Q: Which residue stands out at this site on the target, a DUF3253 domain-containing protein from Kushneria?

A: An arginine at the end of a helix, hydrogen-bonded to the backbone of the starting nanobody's CDR3 loop. That structure, like every structure and binding outcome here, is computed rather than measured.

Q: These are the sequences, numbered sequentially along each chain rather than by an antibody scheme.

Target: MSDVSEHAIADTLMALAHRRGRDKSFCPSEAARTLFDESHWREHMADVRQVAADLARQGRLDMLSRGSLLSPDVAHSGPIRLRLC

Starting nanobody: QVKLQQSGGGLVQPGGSLRLSCAASESIADIHATGWYRQAPGNQRELVATILGSGTTIYADSVKGRFTISRDNAKNTVYLQMNNLEPGDTAVYYCNLIYLGPEPGNDEYWGQGTQVTVSS

The two are predicted to dock like this:
Amino acid sequence: MSDVSEHAIADTLMALAHRRGRDKSFCPSEAARTLFDESHWREHMADVRQVAADLARQGRLDMLSRGSLLSPDVAHSGPIRLRLC
Amino acid sequence: QVKLQQSGGGLVQPGGSLRLSCAASESIADIHATGWYRQAPGNQRELVATILGSGTTIYADSVKGRFTISRDNAKNTVYLQMNNLEPGDTAVYYCNLIYLGPEPGNDEYWGQGTQVTVSS
Repeated sequence: MSDVSEHAIADTLMALAHRRGRDKSFCPSEAARTLFDESHWREHMADVRQVAADLARQGRLDMLSRGSLLSPDVAHSGPIRLRLC
Repeated sequence: QVKLQQSGGGLVQPGGSLRLSCAASESIADIHATGWYRQAPGNQRELVATILGSGTTIYADSVKGRFTISRDNAKNTVYLQMNNLEPGDTAVYYCNLIYLGPEPGNDEYWGQGTQVTVSS
């Protein structure tokens, strides 16, 4: 993943978080759908999840599964949601 | 409703240059992202370049070093400078604007497209 794409993903995740506020969570796929075309956004989801975890390590986002806070340092399979801290 | 007016396409020889413009009918100061996509006959539309409100840019690998996206908020216009054009760049080019909202689903606006043809 290039530094430019990583920066764009981070900017988009934080913009989504701020638009939704602390009261709402959002799906990481929204960032991929915003940055990449309909045919290619899924191939970027691993990068999006990695950037989301990095932001969570920095204390900027919460990662959630079914409403419960997740550690960014533990591998998670399955759907997650993100929320502004 | 935001309207996008595209201009600047045309026919050029390989190695040539074109500048595409995309003028918005309303302010682009608050957009999240704006970019250029292209579609050749028989293919799906693909990303060419995007610039975020922050100034961060993304380019498709096939155009890096040859194409430059920029924006002029005072003119509500987005530009794509295309240098060293190749026949593989032949496509209809579309610009878009994306605004983020407080609910899922983005407000996306698209231009009508402009043809770029690279042929000797």

How do they meet?

A: That arginine is the target's Arg20. Nearby, CDR3 touches the target's Ala15, Leu16 and Thr34. CDR1 reaches Thr12, CDR2 lies against Ala8, Asp11 and Leu35, and the framework meets the loop around Asp37. Edits are all to the binder, each made on the best design so far.

Q: What does S54N do to affinity for the target?

A: It lowers predicted affinity sharply. The binder's Ser54, in CDR2, hydrogen-bonds to the target's Asp11, but with asparagine no reliable bound arrangement emerges. The longer amide may not fit a bond made at serine's reach.

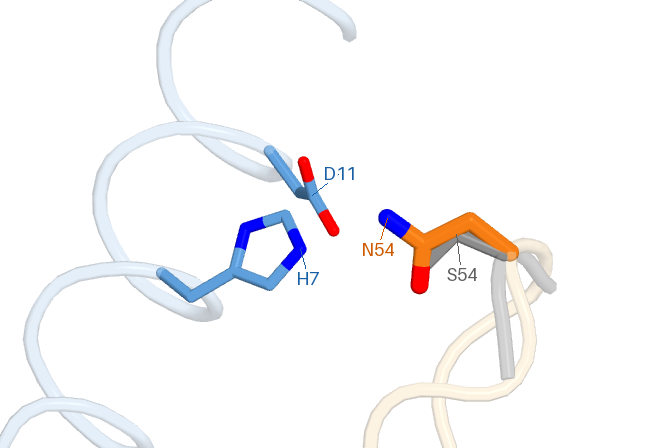
S54N laid onto the earlier pose near target His7 and Asp11, with the old side chain gray, the new one orange and target residues blue. In every panel, a dashed line is a polar contact in that particular model; the description keeps to bonds found in a majority of the models.

Q: Is the L100Y and P102W mutant an upgrade or a downgrade?

A: A large predicted downgrade. In CDR3, Leu100 rests against the target's Ala15 and Leu16, while the backbone of Pro102 bonds to Arg20 and Lys24. The mutant has no dependable placement. The bulky rings may crowd this stretch, though neither edit can be blamed separately.

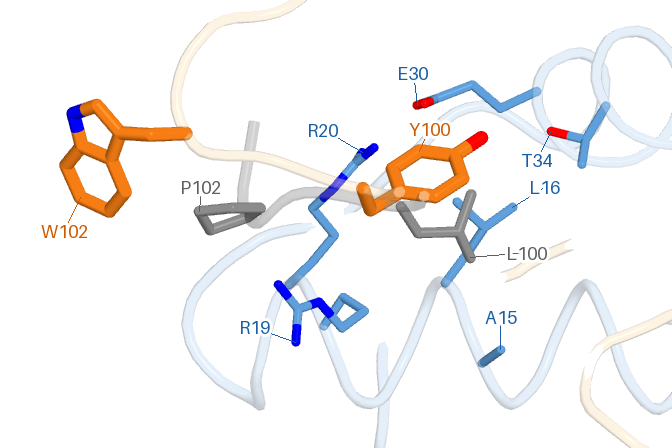
L100Y and P102W laid onto the earlier pose, with target Ala15, Leu16, Arg19, Arg20, Glu30 and Thr34.

Q: Is the I31F version a better binder than the starting design?

A: Yes, it is predicted to bind better, and it becomes the best design so far. Neither isoleucine nor phenylalanine at this CDR1 position keeps steady contact with the target. The binder's Tyr99 gains a hydrogen bond to the target's Arg19, so the effect may be indirect, through loop shape.

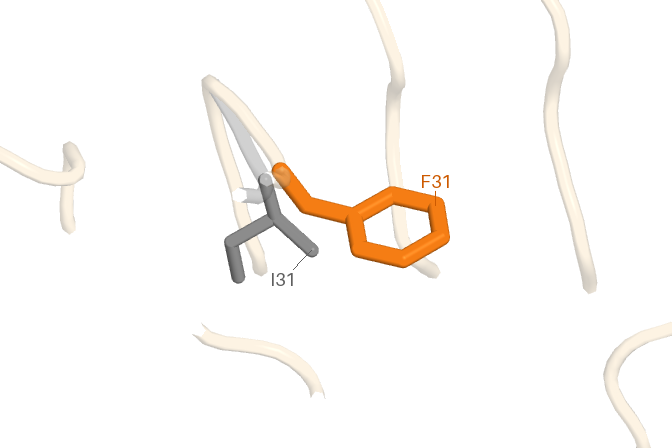
I31F, with no target residue close enough to be drawn.

Q: How does L100S affect affinity?

A: Predicted affinity falls steeply. The binder's Leu100 covers the target's Ala15 and Leu16, and its backbone bonds to Arg19. With serine, the binder finds no convincing position. A small polar side chain probably leaves that nonpolar patch poorly covered.

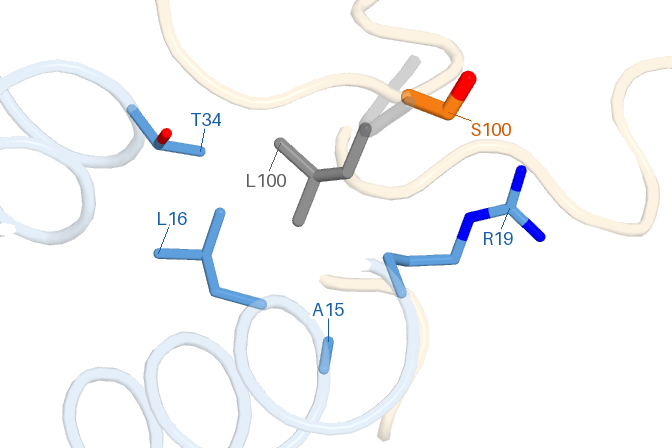
L100S laid onto the earlier pose, with target Ala15, Leu16, Arg19 and Thr34.

Q: Is Y99N a step up or down?

A: A step up in predicted binding, and it is carried forward. The CDR3 tyrosine's bond to the target's Arg19 disappears, and asparagine makes no lasting contact. Elsewhere, the binder's Pro102 settles against Arg19 and its Leu47 against Asp37, while its Pro104 eases away from Arg20. These contacts do not clearly explain the gain.

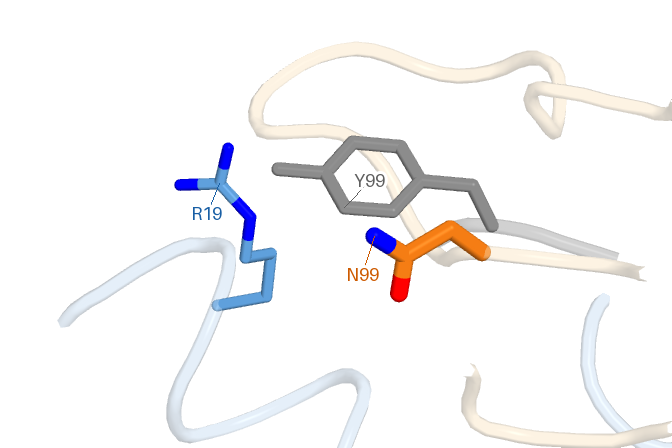
Y99N beside target Arg19.

Q: Does H32F with N106Q beat the best design so far?

A: No, it is predicted to be a much poorer binder. His32 in CDR1 touches and hydrogen-bonds to the target's Thr12, and Asn106 in CDR3 bonds to Thr34. The mutant yields no trustworthy complex. Disturbing both polar contacts at once may be the cause, but their effects cannot be separated.

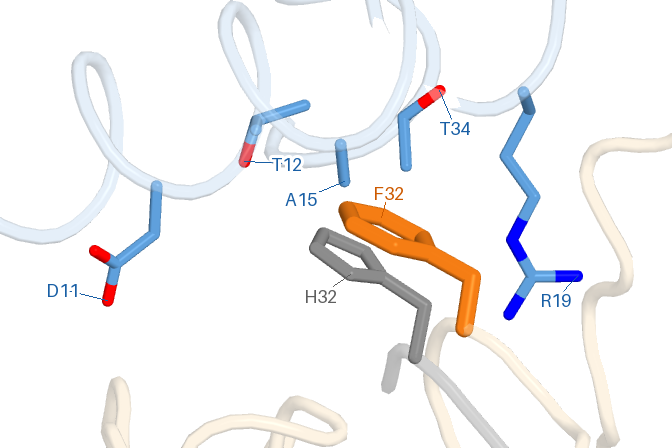
H32F with target Asp11, Thr12, Ala15, Arg19 and Thr34.

Q: What does P104D do to affinity?

A: It lowers it, by prediction. Pro104 in CDR3 only grazes the target's Arg20 and Glu30. Aspartate forms salt bridges with Arg20 and Arg81, and the binder's Leu100 gains contact with Arg19, but the new negative charge sits close to Glu30. That repulsion, or the loss of proline's stiffness, may outweigh the bridges in this pose.

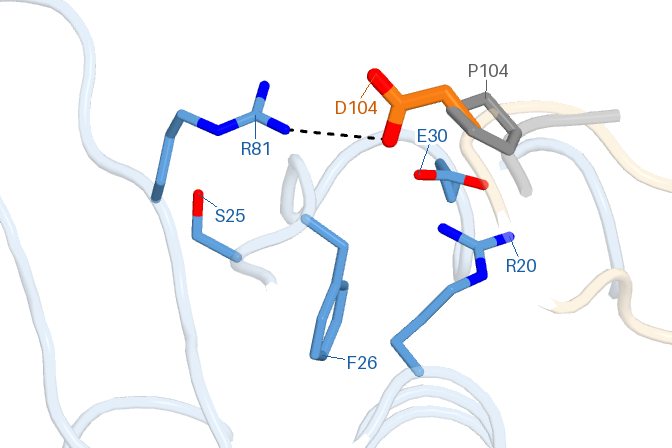
P104D among target Arg20, Ser25, Phe26, Glu30 and Arg81.

Q: Is T56P with G101L an upgrade or a downgrade?

A: A severe downgrade in the predictions. Thr56 in CDR2 leans on the target's His7 and Ala8, and the backbone of Gly101 in CDR3 bonds to Arg20. The mutant cannot be placed with confidence. Proline restricts the backbone and leucine lacks glycine's freedom, so either could distort its loop.

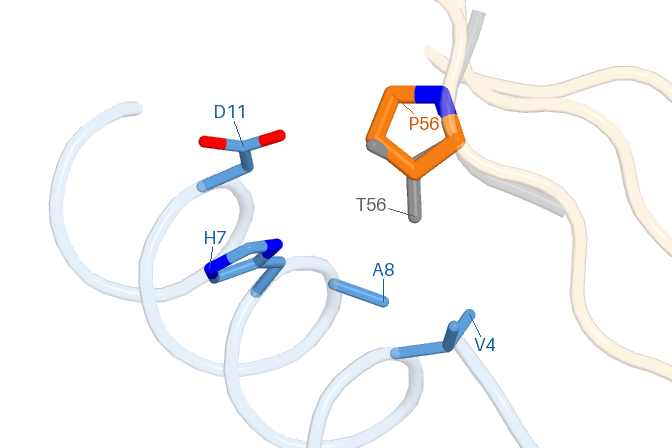
T56P laid onto the earlier pose, with target Val4, His7, Ala8 and Asp11.

Q: Is the mutant combining H32F and P104D a better binder than the best design so far?

A: Yes, it is predicted to be better, and both edits are kept. The pose shifts. Where the binder's His32 bonded to the target's Thr12, Phe32 lies against Ala15, Leu16, Arg19 and Thr34, whose nonpolar portions suit an aromatic ring. Asp104 replaces proline's glancing contacts with a salt bridge to Arg81 and a hydrogen bond to the backbone of Cys27, though it still presses against the like-charged Glu30.

The binder's Asp30 backbone now bonds to Arg19, its Tyr37 trades the target's Asp37 for the backbone of Thr34, and its Gln44 meets His40. Its Leu47 lets go of Phe36 and Asp37. Each edit appeared in a poorer mutant earlier, so they may depend on each other in this new pose.

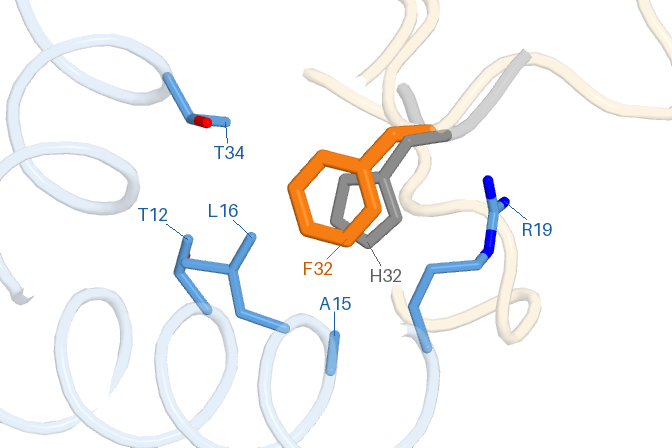
H32F, with the old binder laid onto the new pose, beside target Thr12, Ala15, Leu16, Arg19 and Thr34.

Q: What happens to affinity with D104W?

A: It is predicted to drop a long way. Tryptophan lies against the target's Glu30 and Arg33 but gives up aspartate's links to Arg81 and Cys27. The pose moves, and the binder's Phe32 slides off Leu16 and Arg19 toward Thr12. Aspartate seems to help hold the shifted pose, despite its acidic neighbour.

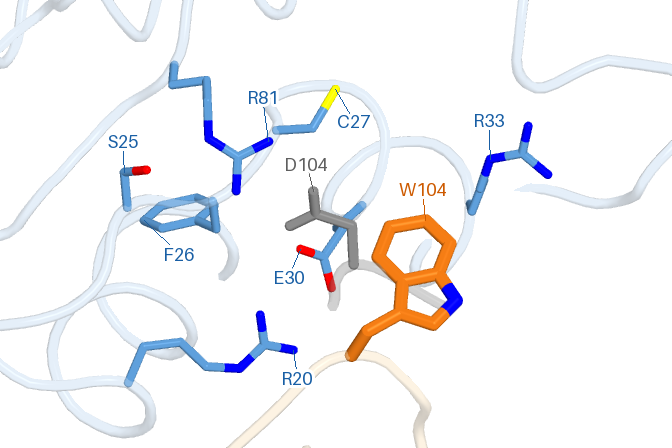
D104W among target Arg20, Ser25, Phe26, Cys27, Glu30, Arg33 and Arg81.

Q: Is N106Q with E108H an upgrade or a downgrade?

A: A predicted upgrade, and it becomes the best design so far. In CDR3, Asn106 and Glu108 only brush the target's Arg33. Gln106 lies along Arg33 and hydrogen-bonds to Thr34 and to both the side chain and backbone of Glu30, while His108 bonds to the backbone of Arg33. The backbones of the binder's Asp104 and Gly105 also gain bonds to Arg33 and Arg20, respectively. Glutamine's extra reach plausibly helps in this pose, but the credit belongs to the pair.

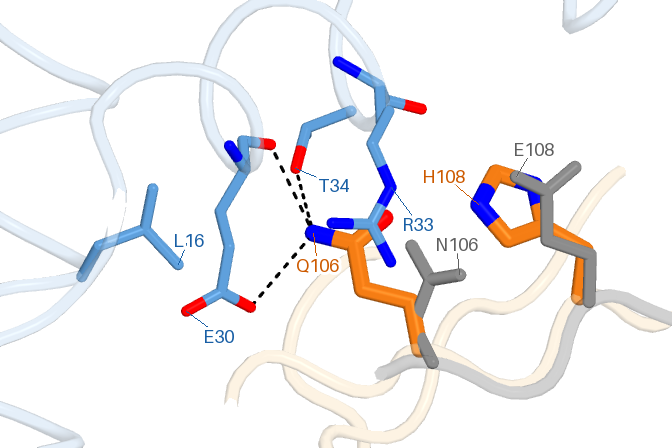
N106Q and E108H with target Leu16, Glu30, Arg33 and Thr34.

Q: Does F32L with A33V make a better binder?

A: No, a far poorer one is predicted. In CDR1, Leu32 keeps the target's Ala15 and Thr34 and picks up Thr12, but loses phenylalanine's hold on Leu16 and Arg19. Val33 rests on Thr34, which alanine scarcely reached. The binder shifts, gaining CDR2 contacts with His7, Ala8 and Asp11 while losing framework contacts with Thr34, Asp37 and His40.

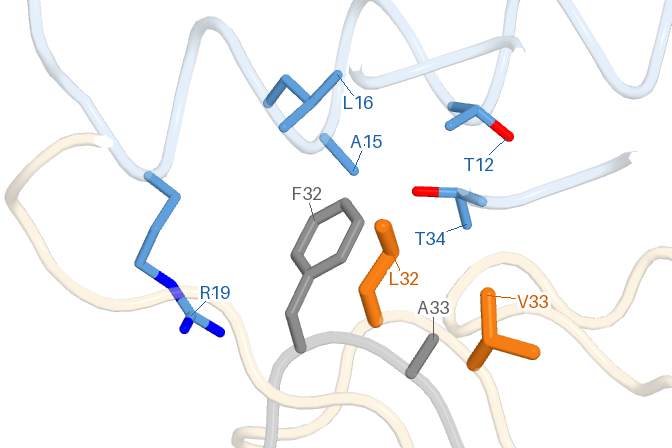
F32L and A33V with target Thr12, Ala15, Leu16, Arg19 and Thr34.

Q: What does F32L alone do to affinity?

A: It greatly lowers predicted affinity. Of the target patch that phenylalanine covers, leucine retains only Leu16. The pose again moves, with CDR2 gaining contacts and the same framework contacts lost. This edit is enough for a large loss without A33V, probably because leucine cannot span the patch as the ring does.

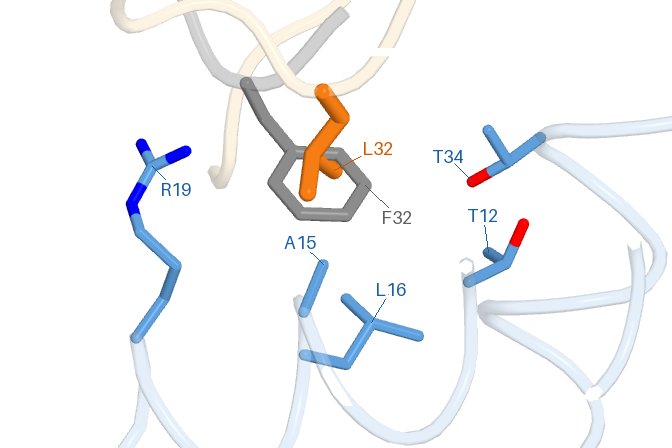
F32L with target Thr12, Ala15, Leu16, Arg19 and Thr34.

Q: Is F32M with I98V a step up or down?

A: A big step down in predicted binding. The binder's Met32 reaches the target's Ala15, Leu16 and Arg19 but misses Thr34, while Val98 in CDR3 touches Thr34 as isoleucine did. The binder's Tyr37 loses its bond to the Thr34 backbone, and its Gln44 and Arg45 come away from His40 and Asp37. A flexible chain may brace the site less well than a ring, though this mutant changes two things at once.

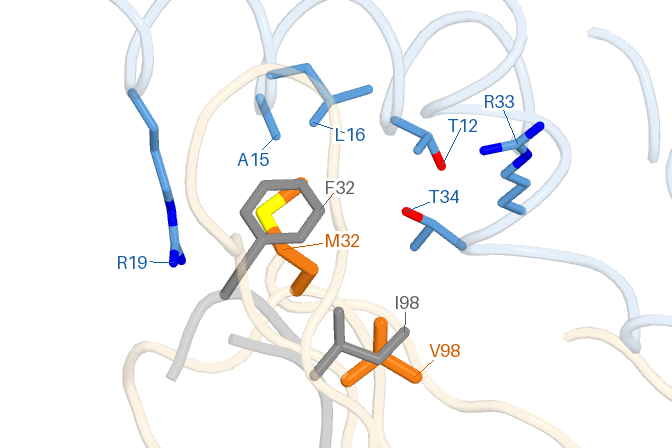
F32M and I98V with target Thr12, Ala15, Leu16, Arg19, Arg33 and Thr34.

Q: Is the S54V version better than the best design so far?

A: No, they are predicted to be on par, and serine stays. In the current pose, the binder's Ser54 merely skims the target's Ala15, and valine makes no steady contact. The binder's Ile58 trades Leu35 for Asp11. Unlike at the start, serine has no bond to Asp11 to lose, which may explain the tolerance.

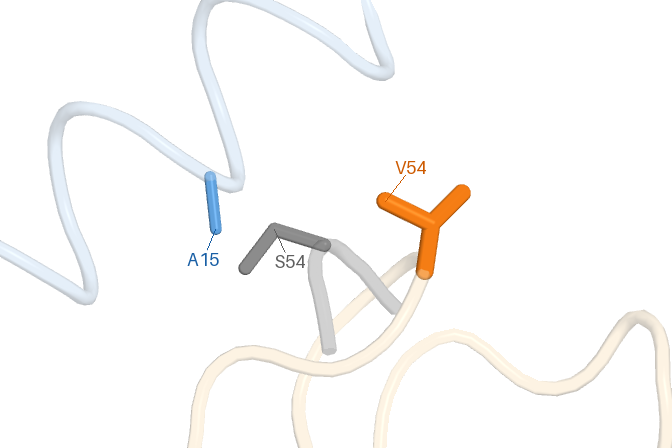
S54V near target Ala15.

Q: What does I98V by itself do to affinity?

A: Nothing meaningful; predicted affinity holds steady, and isoleucine stays. The shorter valine loses regular contact with the target's Thr34 at no evident cost. That points to F32M as the likelier cause of the earlier pair's loss.

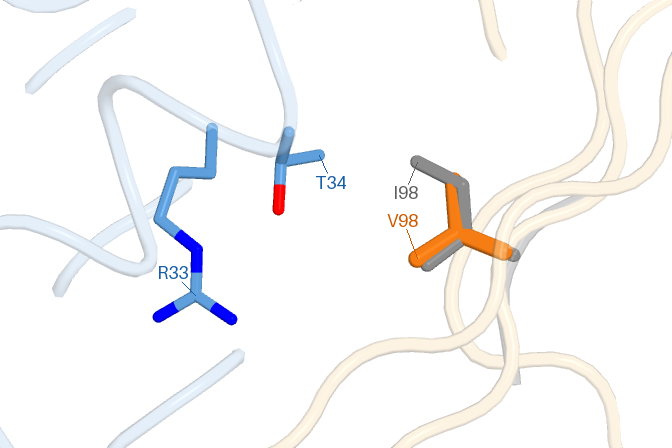
I98V near target Arg33 and Thr34.

Q: Which design is best overall?

A: The one carrying I31F, H32F, Y99N, P104D, N106Q and E108H. It is predicted to bind far better than the start, with a confidently modelled interface.

Its sequence: QVKLQQSGGGLVQPGGSLRLSCAASESIADFFATGWYRQAPGNQRELVATILGSGTTIYADSVKGRFTISRDNAKNTVYLQMNNLEPGDTAVYYCNLINLGPEDGQDHYWGQGTQVTVSS

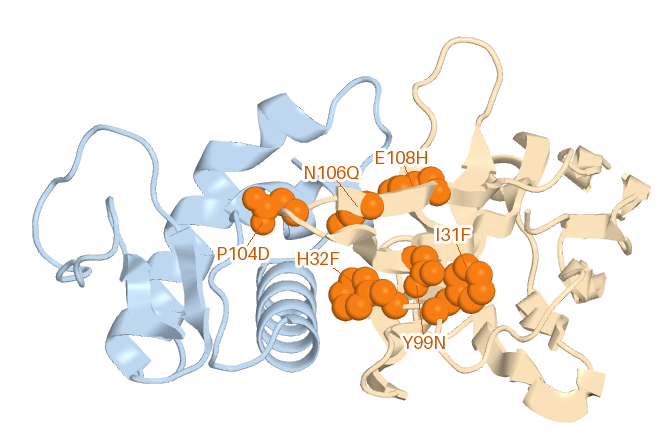
The whole final complex, with the target pale blue, the binder pale orange and side chains that differ from the start as orange spheres.

Q: What does this target want from a binder?

A: The predictions favor nonpolar cover over the target's Ala15, Leu16 and Arg19, supplied by an aromatic ring at binder position 32 that also reaches Thr34, and by leucine at 100. Around that patch they favor polar partners: CDR3 backbone bonds to Arg20, aspartate at 104 for Arg81 and Cys27 when Phe32 accompanies it, and Gln106 with His108 along Glu30, Arg33 and Thr34. The framework adds Tyr37 at the target's Thr34, Arg45 at its Asp37 and Gln44 at its His40. Phe31 and Asn99 are favored without steady contact, while positions 54 and 98 tolerate valine in the final pose.

They disfavor leucine and probably methionine at 32, serine at 100, tryptophan at 104 and, in the starting pose, asparagine at 54. The pairs L100Y with P102W and T56P with G101L are also best avoided. An edit needs judging in its pose, since even new salt bridges can come with weaker predicted binding.